# Designing a minibinder against an ABC transporter related protein

A phenylalanine sits in a loop of our target, an ABC transporter related protein, with a proline and a tryptophan beside it. An 82-residue minibinder meets this region with helices 1 and 4. All structures and binding outcomes here are computed predictions, not measurements.

Target: MKWSPMSSNGKGREALLQLDDVGLVYQGSHGPQRVLQHISLSLDEGQHLTVVGPSGCGKSSLLRLIAGLQAPTEGQICFAGQKMTGPRPDLAIVFQDYGLFPWKTVEENIRLPGQLHHHSLNKDQLEKLLQSLDLTAVRKHYPGELSGGQKQRTALGRAMAMQPKLLLMDEPFSALDLAMRHQCYDLFRKYIGTSSMATIIVTHSPEEAAALGDKTVVFAKTGGVIEDVRKNE

Starting binder: MSEFVKYLLSLVLYAYGYDSDFIDEVYEILEKVNDDNFDKILDELKKKFKDEKDDDDDIEEIIDLIKALILLILYKRKKKKK

Structure prediction before any mutation:
Amino acid sequence: MKWSPMSSNGKGREALLQLDDVGLVYQGSHGPQRVLQHISLSLDEGQHLTVVGPSGCGKSSLLRLIAGLQAPTEGQICFAGQKMTGPRPDLAIVFQDYGLFPWKTVEENIRLPGQLHHHSLNKDQLEKLLQSLDLTAVRKHYPGELSGGQKQRTALGRAMAMQPKLLLMDEPFSALDLAMRHQCYDLFRKYIGTSSMATIIVTHSPEEAAALGDKTVVFAKTGGVIEDVRKNE
Amino acid sequence: MSEFVKYLLSLVLYAYGYDSDFIDEVYEILEKVNDDNFDKILDELKKKFKDEKDDDDDIEEIIDLIKALILLILYKRKKKKK
């Protein structure tokens, strides 16, 4: 069956990401456990969404659904005009555990997914990416030689090297001290501000949400539901 | 298992045309890996991939990826035990 979406954005253009009444239920030892319910969201190209809420409220499960790592129990997810059925190379994710390969350099880590997908940056593109993330000086270093902020920017660079339309980040700055976080916020805003890439950042920090998003979705403490949506200025 | 390892494996295998049920089975095999059974796990996976498809070049690339992912899994376990 071919998907023919109805769009509400402006000139009849589809949203980049659309969740329609999405729910997720796990089968637990005490019967079914609802993790998410009635989740409806849209995100246009170049928009930056942050998602906040208490620990265990469903934020990470939401990212896994959007990334195609798990199918929703109810509702539907569409990305770039297609029903989401699995992971896509034009949708990248940075996990809280960055997963850098310790025996590979910064540059080698960044290139790895592109090499495996035969979708590698050329030399000039890689150079620009390293410069944008302030990694040029450490490009031949290994993760054990990096600051926490440099590790974070390497994981971000690895995701960006796939040239995604949508970048998902699950608490990307939680392991960094305050000064390092602010440096990373500044680089993120500067680089993303020159890109058509859309982003979704899950965080427990209202400060990060305000700094990094055009709008913020607030999850309720329980029930796997959205409690509020705020436009950030 | 590292979430990035699961993500990267899923991304690559899905691109090679494997479905989510097959990928879940690969995950289950990988969850069993340790320092003592590395070769047995690799042999099991090689057989599983050959039984599903007969493209030896694709299978070799996939197995090379899996070797790297196993090494990362084992490295992370040792680091966390400290």
């Amino acid at each position: 069956m071919k998907w023919s979406p109805m769009s509400s954005n402006g000139k009849g253009r589809e949203a980049l990401l659309q969740l329609d009444d999405v729910g997720l239920v796990y089968q637990g030892s005490h019967g079914p456990q609802r993790v998410l319910q009635h989740i409806s969201l849209s995100l246009d190209e170049g928009q930056h969404l942050t998602v906040v809420g208490p620990s265990g409220c469903g934020k990470s499960s939401l990212l896994r659904l959007i990334a195609g790592l798990q199918a929703p129990t109810e509702g539907q997810i569409c990305f770039a005009g297609q029903k989401m059925t699995g992971p896509r190379p034009d949708l990248a994710i940075v996990f809280q555990d960055y997963g850098l390969f310790p025996w590979k350099t910064v540059e080698e880590n960044i290139r790895l997914p592109g090499q495996l997908h035969h979708h590698s940056l050329n030399k000039d593109q890689l150079e620009k990416l390293l410069q944008s993330l302030d990694l040029t000086a450490v490009r031949k270093h290994y993760p054990g030689e990096l600051s926490g902020g440099q590790k974070q920017r390497t994981a971000l660079g690895r995701a960006m090297a796939m040239q995604p339309k949508l970048l998902l980040m699950d608490e990307p700055f939680s392991a960094l001290d305050l000064a390092m976080r602010h440096q990373c916020y500044d680089l993120f805003r500067k680089y993303i501000g020159t890109s058509s890439m859309a982003t979704i950042i899950v965080t427990h920090s209202p400060e990060e949400a305000a700094a990094l998003g055009d709008k913020t979705v607030v999850f309720a403490k329980t029930g796997g539901v959205i409690e509020d949506v705020r436009k950030n200025e | 298992m590292s979430e990035f390892v699961k993500y990267l494996l899923s991304l690559v295998l899905y691109a090679y045309g494997y479905d989510s049920d097959f990928i879940d089975e690969v995950y289950e095999i990988l969850e069993k890996v340790n320092d003592d059974n590395f070769d047995k796990i690799l042999d099991e996976l090689k057989k599983k991939f050959k039984d599903e498809k007969d493209d030896d070049d694709d299978i070799e690339e996939i197995i090379d990826l899996i070797k790297a992912l196993i090494l990362l899994i084992l490295y992370k376990r040792k680091k966390k035990k400290k």

The phenylalanine is target F101, initially touched by binder F4, L69 and L72. Each round mutates the incumbent, the best binder so far.

## Round 1: Y7→R/L11→F/L72→H

In helix 1, binder Y7 rests on target L69, I93 and F95, and binder L11 on target P87, R88, P89 and H117. In helix 4, L72 covers target F101 and W103. The mutations leave a much weaker predicted binder. No reliable pose emerges, though putting arginine against a nonpolar patch is one plausible cause.

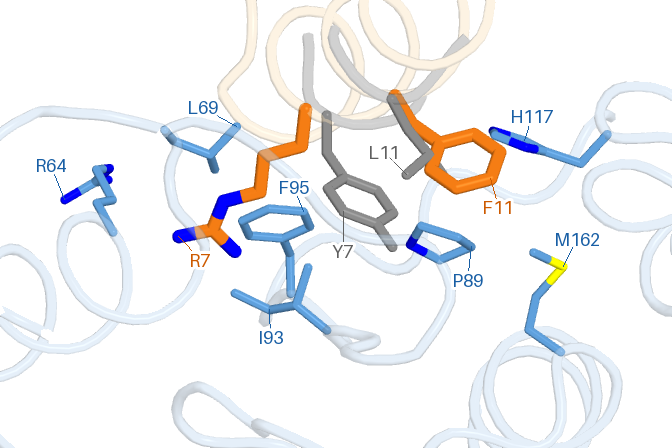
Y7→R and L11→F laid onto the incumbent's pose near target I93, F95 and H117, with old side chains gray, new ones orange and target residues blue. Here and below, any dashes link polar atoms that lie close in one sampled model; a bond that most other predictions lack is treated as absent in the text.

## Round 2: E61→L/L65→Y

In helix 4, E61 grazes target H118 and binder L65 leans on target L116. Swapped into the incumbent, the pair impairs predicted binding. Leucine finds no lasting partner and tyrosine still meets L116, so the contacts do not explain the loss.

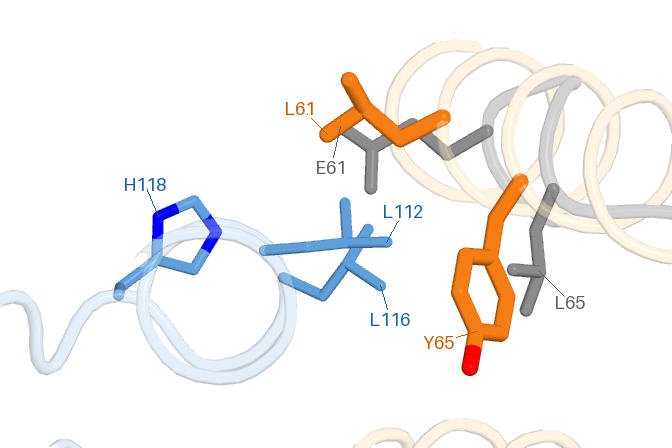
E61→L/L65→Y beside target L112, L116 and H118.

## Round 3: L11→H/Y75→T

Binder L11 lies against the target's P87–P89 loop, and Y75, in helix 4, against target P102. Set against the incumbent, the variant has inferior predicted binding. Histidine adds hydrogen bonds to target H117 and the R88 and L91 backbones, while threonine loses P102. The lost packing, or the cost of burying histidine, may outweigh those bonds.

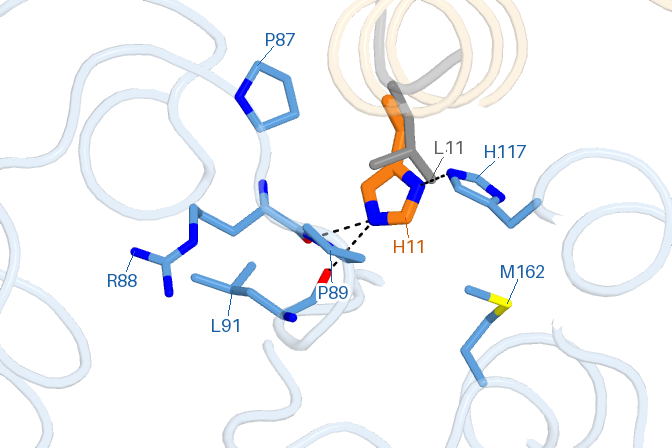
L11→H among target P87, R88, P89, L91 and H117.

## Round 4: L11→S

Now L11 alone changes, at its contact with that loop and target H117. The variant is predicted to bind about as strongly as the incumbent, which stays. Serine gives up the packing but hydrogen-bonds to H117, apparently an even trade.

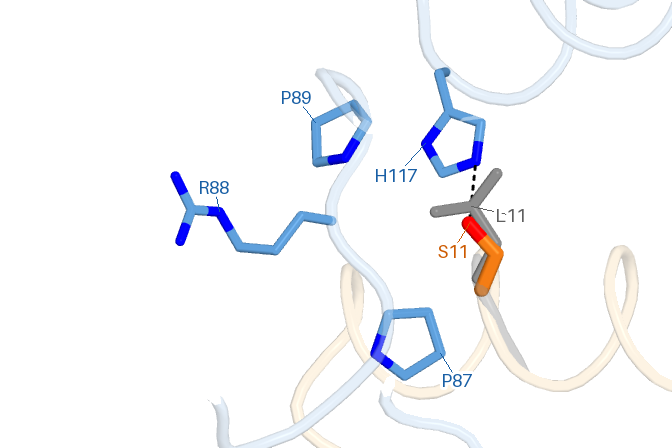
L11→S beside target P87, R88, P89 and H117.

## Round 5: Y7→R/A68→T

Besides its packing, binder Y7 hydrogen-bonds to the target's L91 backbone. A68, in helix 4, just reaches target F101 and W103. In the model, the pair seems highly unfavorable to binding. Again no dependable pose forms. Suspicion falls on Y7→R, shared with round 1, although neither round isolates it.

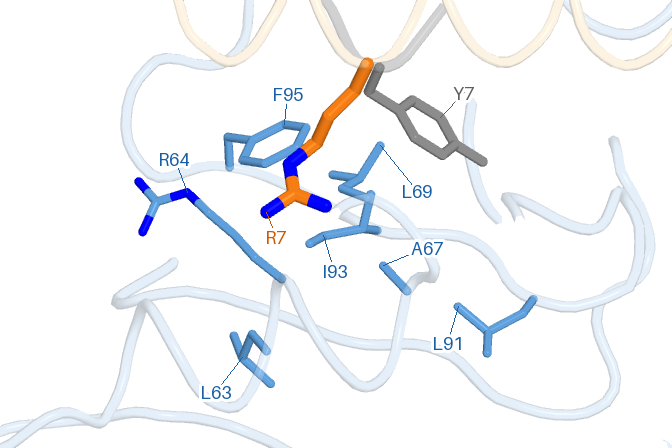
Y7→R laid onto the incumbent's pose near target L69, L91, I93 and F95.

## Round 6: S10→A/K76→Q

S10, in helix 1, brushes target L69 and P87, while K76, in helix 4, forms a salt bridge with target D97. Predicted binding strength seems higher than the incumbent's, and both mutations carry forward. Alanine settles on P87, glutamine gives up the bridge and skims target G99, and binder L8 gains target F101. Alanine favors helices and suits a nonpolar proline ring, which may help, but either mutation could be responsible.

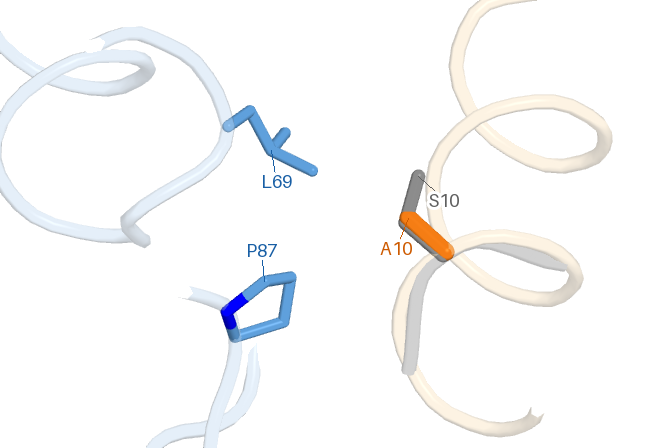
S10→A beside target L69 and P87.

## Round 7: E3→Y/L11→M/Y14→M

Along helix 1, E3 pairs with target R64 and lies on F95, while binder L11 and Y14 line the target's G86–P89 loop. These mutations leave a weaker predicted binder. Tyrosine touches both partners without the salt bridge, and each methionine loses target P87. Either kind of loss could matter.

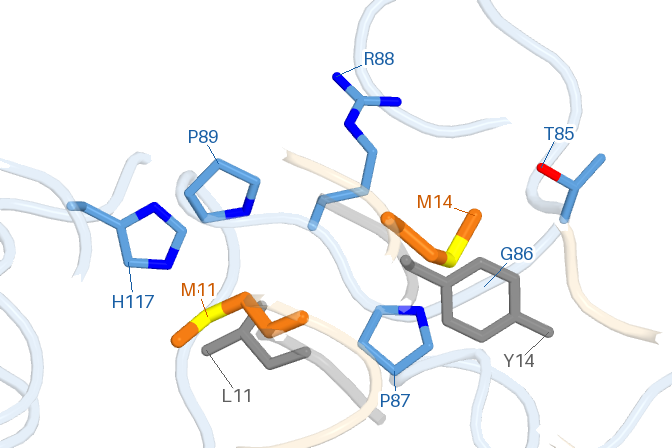
L11→M and Y14→M near target G86, P87, P89 and H117.

## Round 8: S2→K/L65→A

Binder S2, in a loop, now only grazes target D97, as binder L65 does target L116. Placed in the incumbent, the change sharply impairs computed binding. Lysine holds no partner, and alanine still skims L116. Such small contact changes do not explain so large a drop.

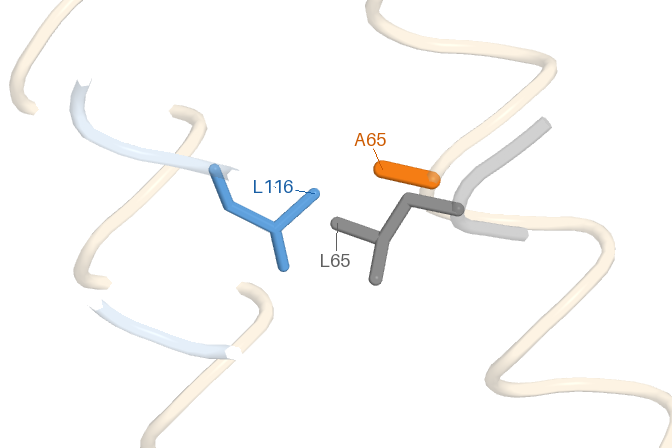
L65→A beside target L116.

## Round 9: E3→D/I63→T

Binder E3 bridges to target R64, whereas I63, in helix 4, has no stable target contact. Predicted binding proves indistinguishable from the incumbent's, and neither mutation is kept. Aspartate preserves the bridge and the packing on target F95, suggesting that charge matters more than length here.

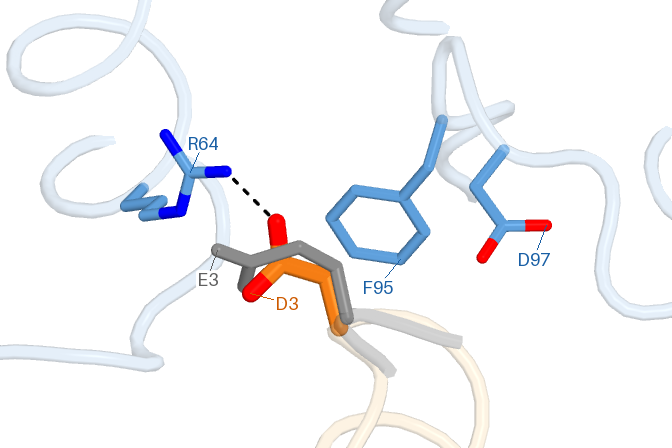
E3→D near target R64, F95 and D97.

## Round 10: A10→V/Y16→F/L71→Q

Binder A10 meets target P87, Y16 in helix 1 has no regular partner, and L71 in helix 4 meets target W103. The variant is predicted to bind far less strongly than the incumbent. Valine and glutamine keep those partners, but binder L8 and L69 both lose target F101. Perhaps the helices shift away from that ring.

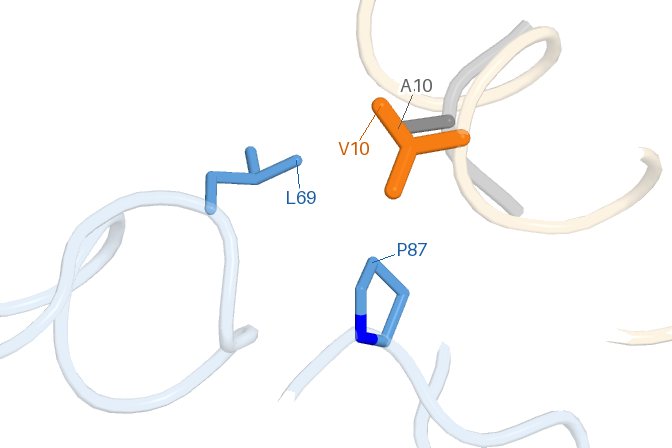
A10→V beside target L69 and P87.

## Round 11: L8→D

L8, in helix 1, nestles against target F101 and L116. In the model, this mutation seems very unfavorable to binding. Aspartate makes no lasting contact, and binder V12 loses L116 too. A short, charged side chain probably cannot fill this greasy space or repay the cost of shedding water.

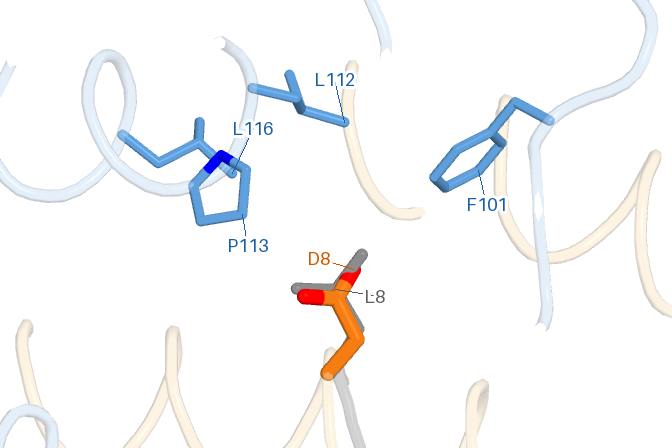
L8→D among target F101, L112, P113 and L116.

## Round 12: E3→M/V12→W/L69→M

Binder E3, V12 and L69 contact target R64, L116 and F101, respectively. Computed binding strength seems lower than the incumbent's. Binder M3 touches R64 without a salt bridge, W12 stays on L116, and M69 hardly reaches F101. The lost charge pair and looser packing are both plausible causes.

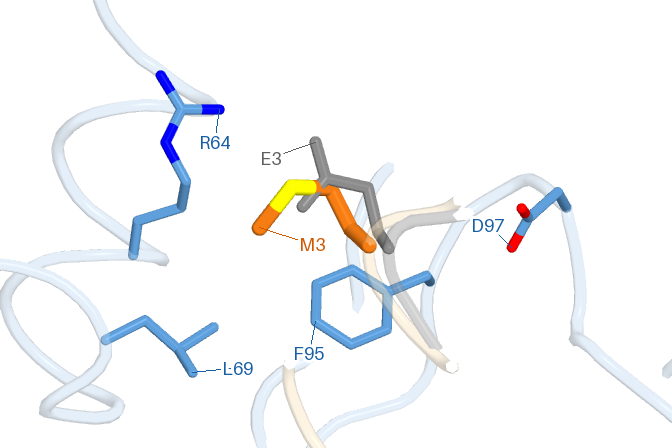
E3→M near target R64, L69, F95 and D97.

## Round 13: A68→D

Binder A68 makes only glancing contact with target F101 and W103. The mutation leaves a stronger predicted binder, which becomes the incumbent. Aspartate presses against F101 and forms a salt bridge with target K104. Unlike the aspartate at position 8, this one finds a positive partner, which likely explains the gain.

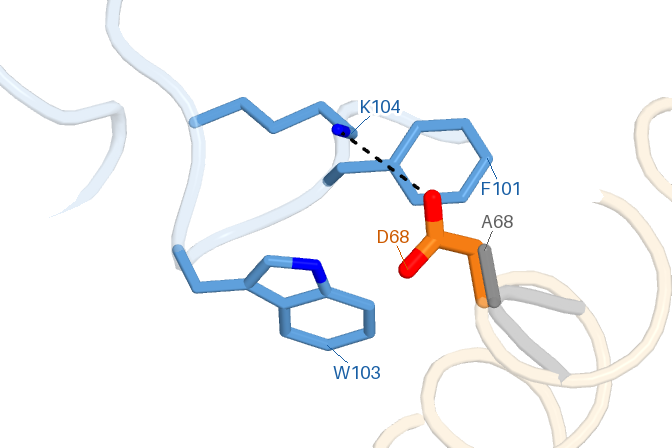
A68→D beside target F101, W103 and K104.

## Round 14: L11→S/A15→Y/L71→M

Binder L11 contacts target P87–P89 and H117, A15 in helix 1 brushes H117, and binder L71 rests on target W103. Swapped into the incumbent, the trio boosts predicted binding and is kept. Serine hydrogen-bonds to H117, while tyrosine bonds to its backbone and lies against target H117 and H118. Methionine retains W103, which gains a hydrogen bond from binder D68. Since L11→S alone was neutral earlier, tyrosine's reach is an attractive explanation, though an unproven one.

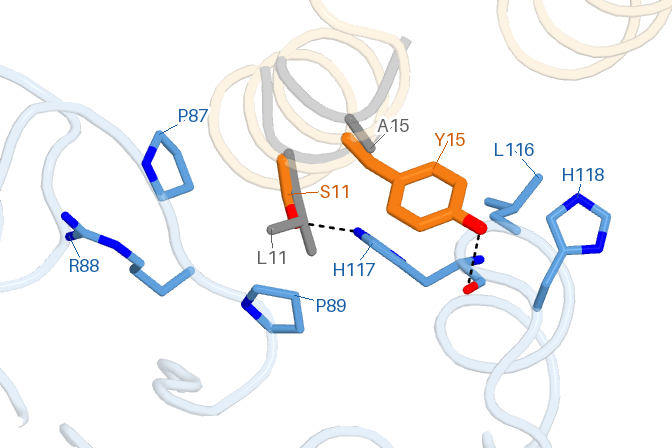
L11→S and A15→Y near target P87, H117 and H118.

## Round 15: E3→R/A10→P

Binder E3 pairs with target R64, and binder A10 now lightly touches target L69 and P87. Against the incumbent, modelled binding is inferior. Arginine trades R64 for a bridge to target D170 and a backbone hydrogen bond to D97. Proline grazes P87, and binder L8 loses target F101. Proline may distort helix 1, but the charge reversal could also contribute.

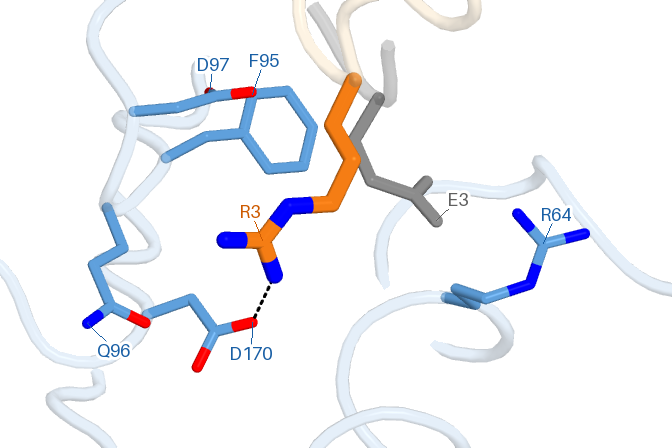
E3→R near target R64, F95, D97 and D170.

## Round 16: L72→E

Binder L72 lies against target F101. The variant is predicted to bind less strongly than the incumbent. Glutamate meets target W103 instead, and although binder V5 picks up F101, that ring probably prefers a nonpolar neighbor at position 72.

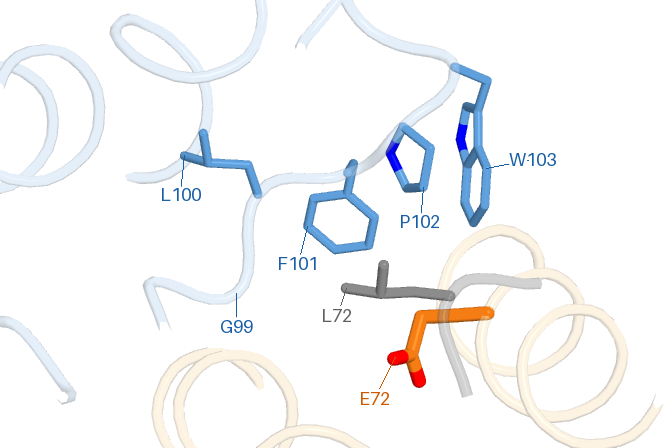
L72→E beside target F101, P102 and W103.

## The final design

The best design comes from round 14 and carries S10→A/L11→S/A15→Y/A68→D/L71→M/K76→Q. Its predicted binding is far better than the starting binder's, and its interface is modelled with confidence.

Final binder: MSEFVKYLLASVLYYYGYDSDFIDEVYEILEKVNDDNFDKILDELKKKFKDEKDDDDDIEEIIDLIKDLIMLILYQRKKKKK

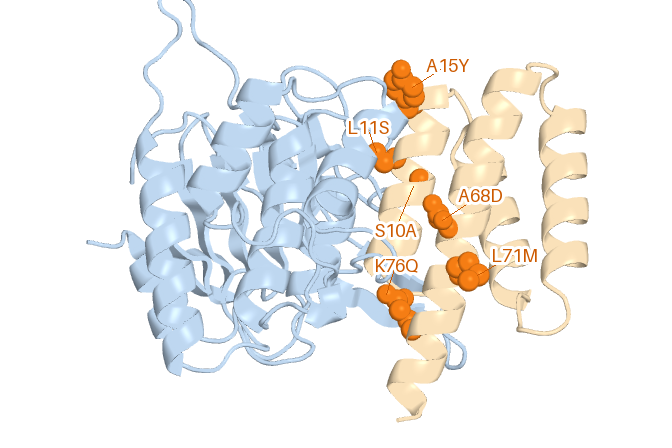
The whole final complex, target pale blue and binder pale orange, with side chains that differ from the start as orange spheres.

## What this target wants

The predictions favor a nonpolar center, with binder F4, L8, L69 and L72 around target F101, and aromatic binder Y7 on target L69, I93 and F95. Binder V12 and L65 cover target L116, binder M71 meets target W103, and binder Y14 and Y75 rest on target prolines.

Around that center, they favor matched polar groups: acids at binder positions 3 and 68 for target R64 and K104, and serine 11 with tyrosine 15 for target H117, though leucine also serves at 11. Position 10 holds a small alanine in the best design.

They argue against acids at positions 8 and 72. Less certainly, because these mutations came with others, they disfavor arginine at 7, valine or proline at 10, and removing the acid at 3.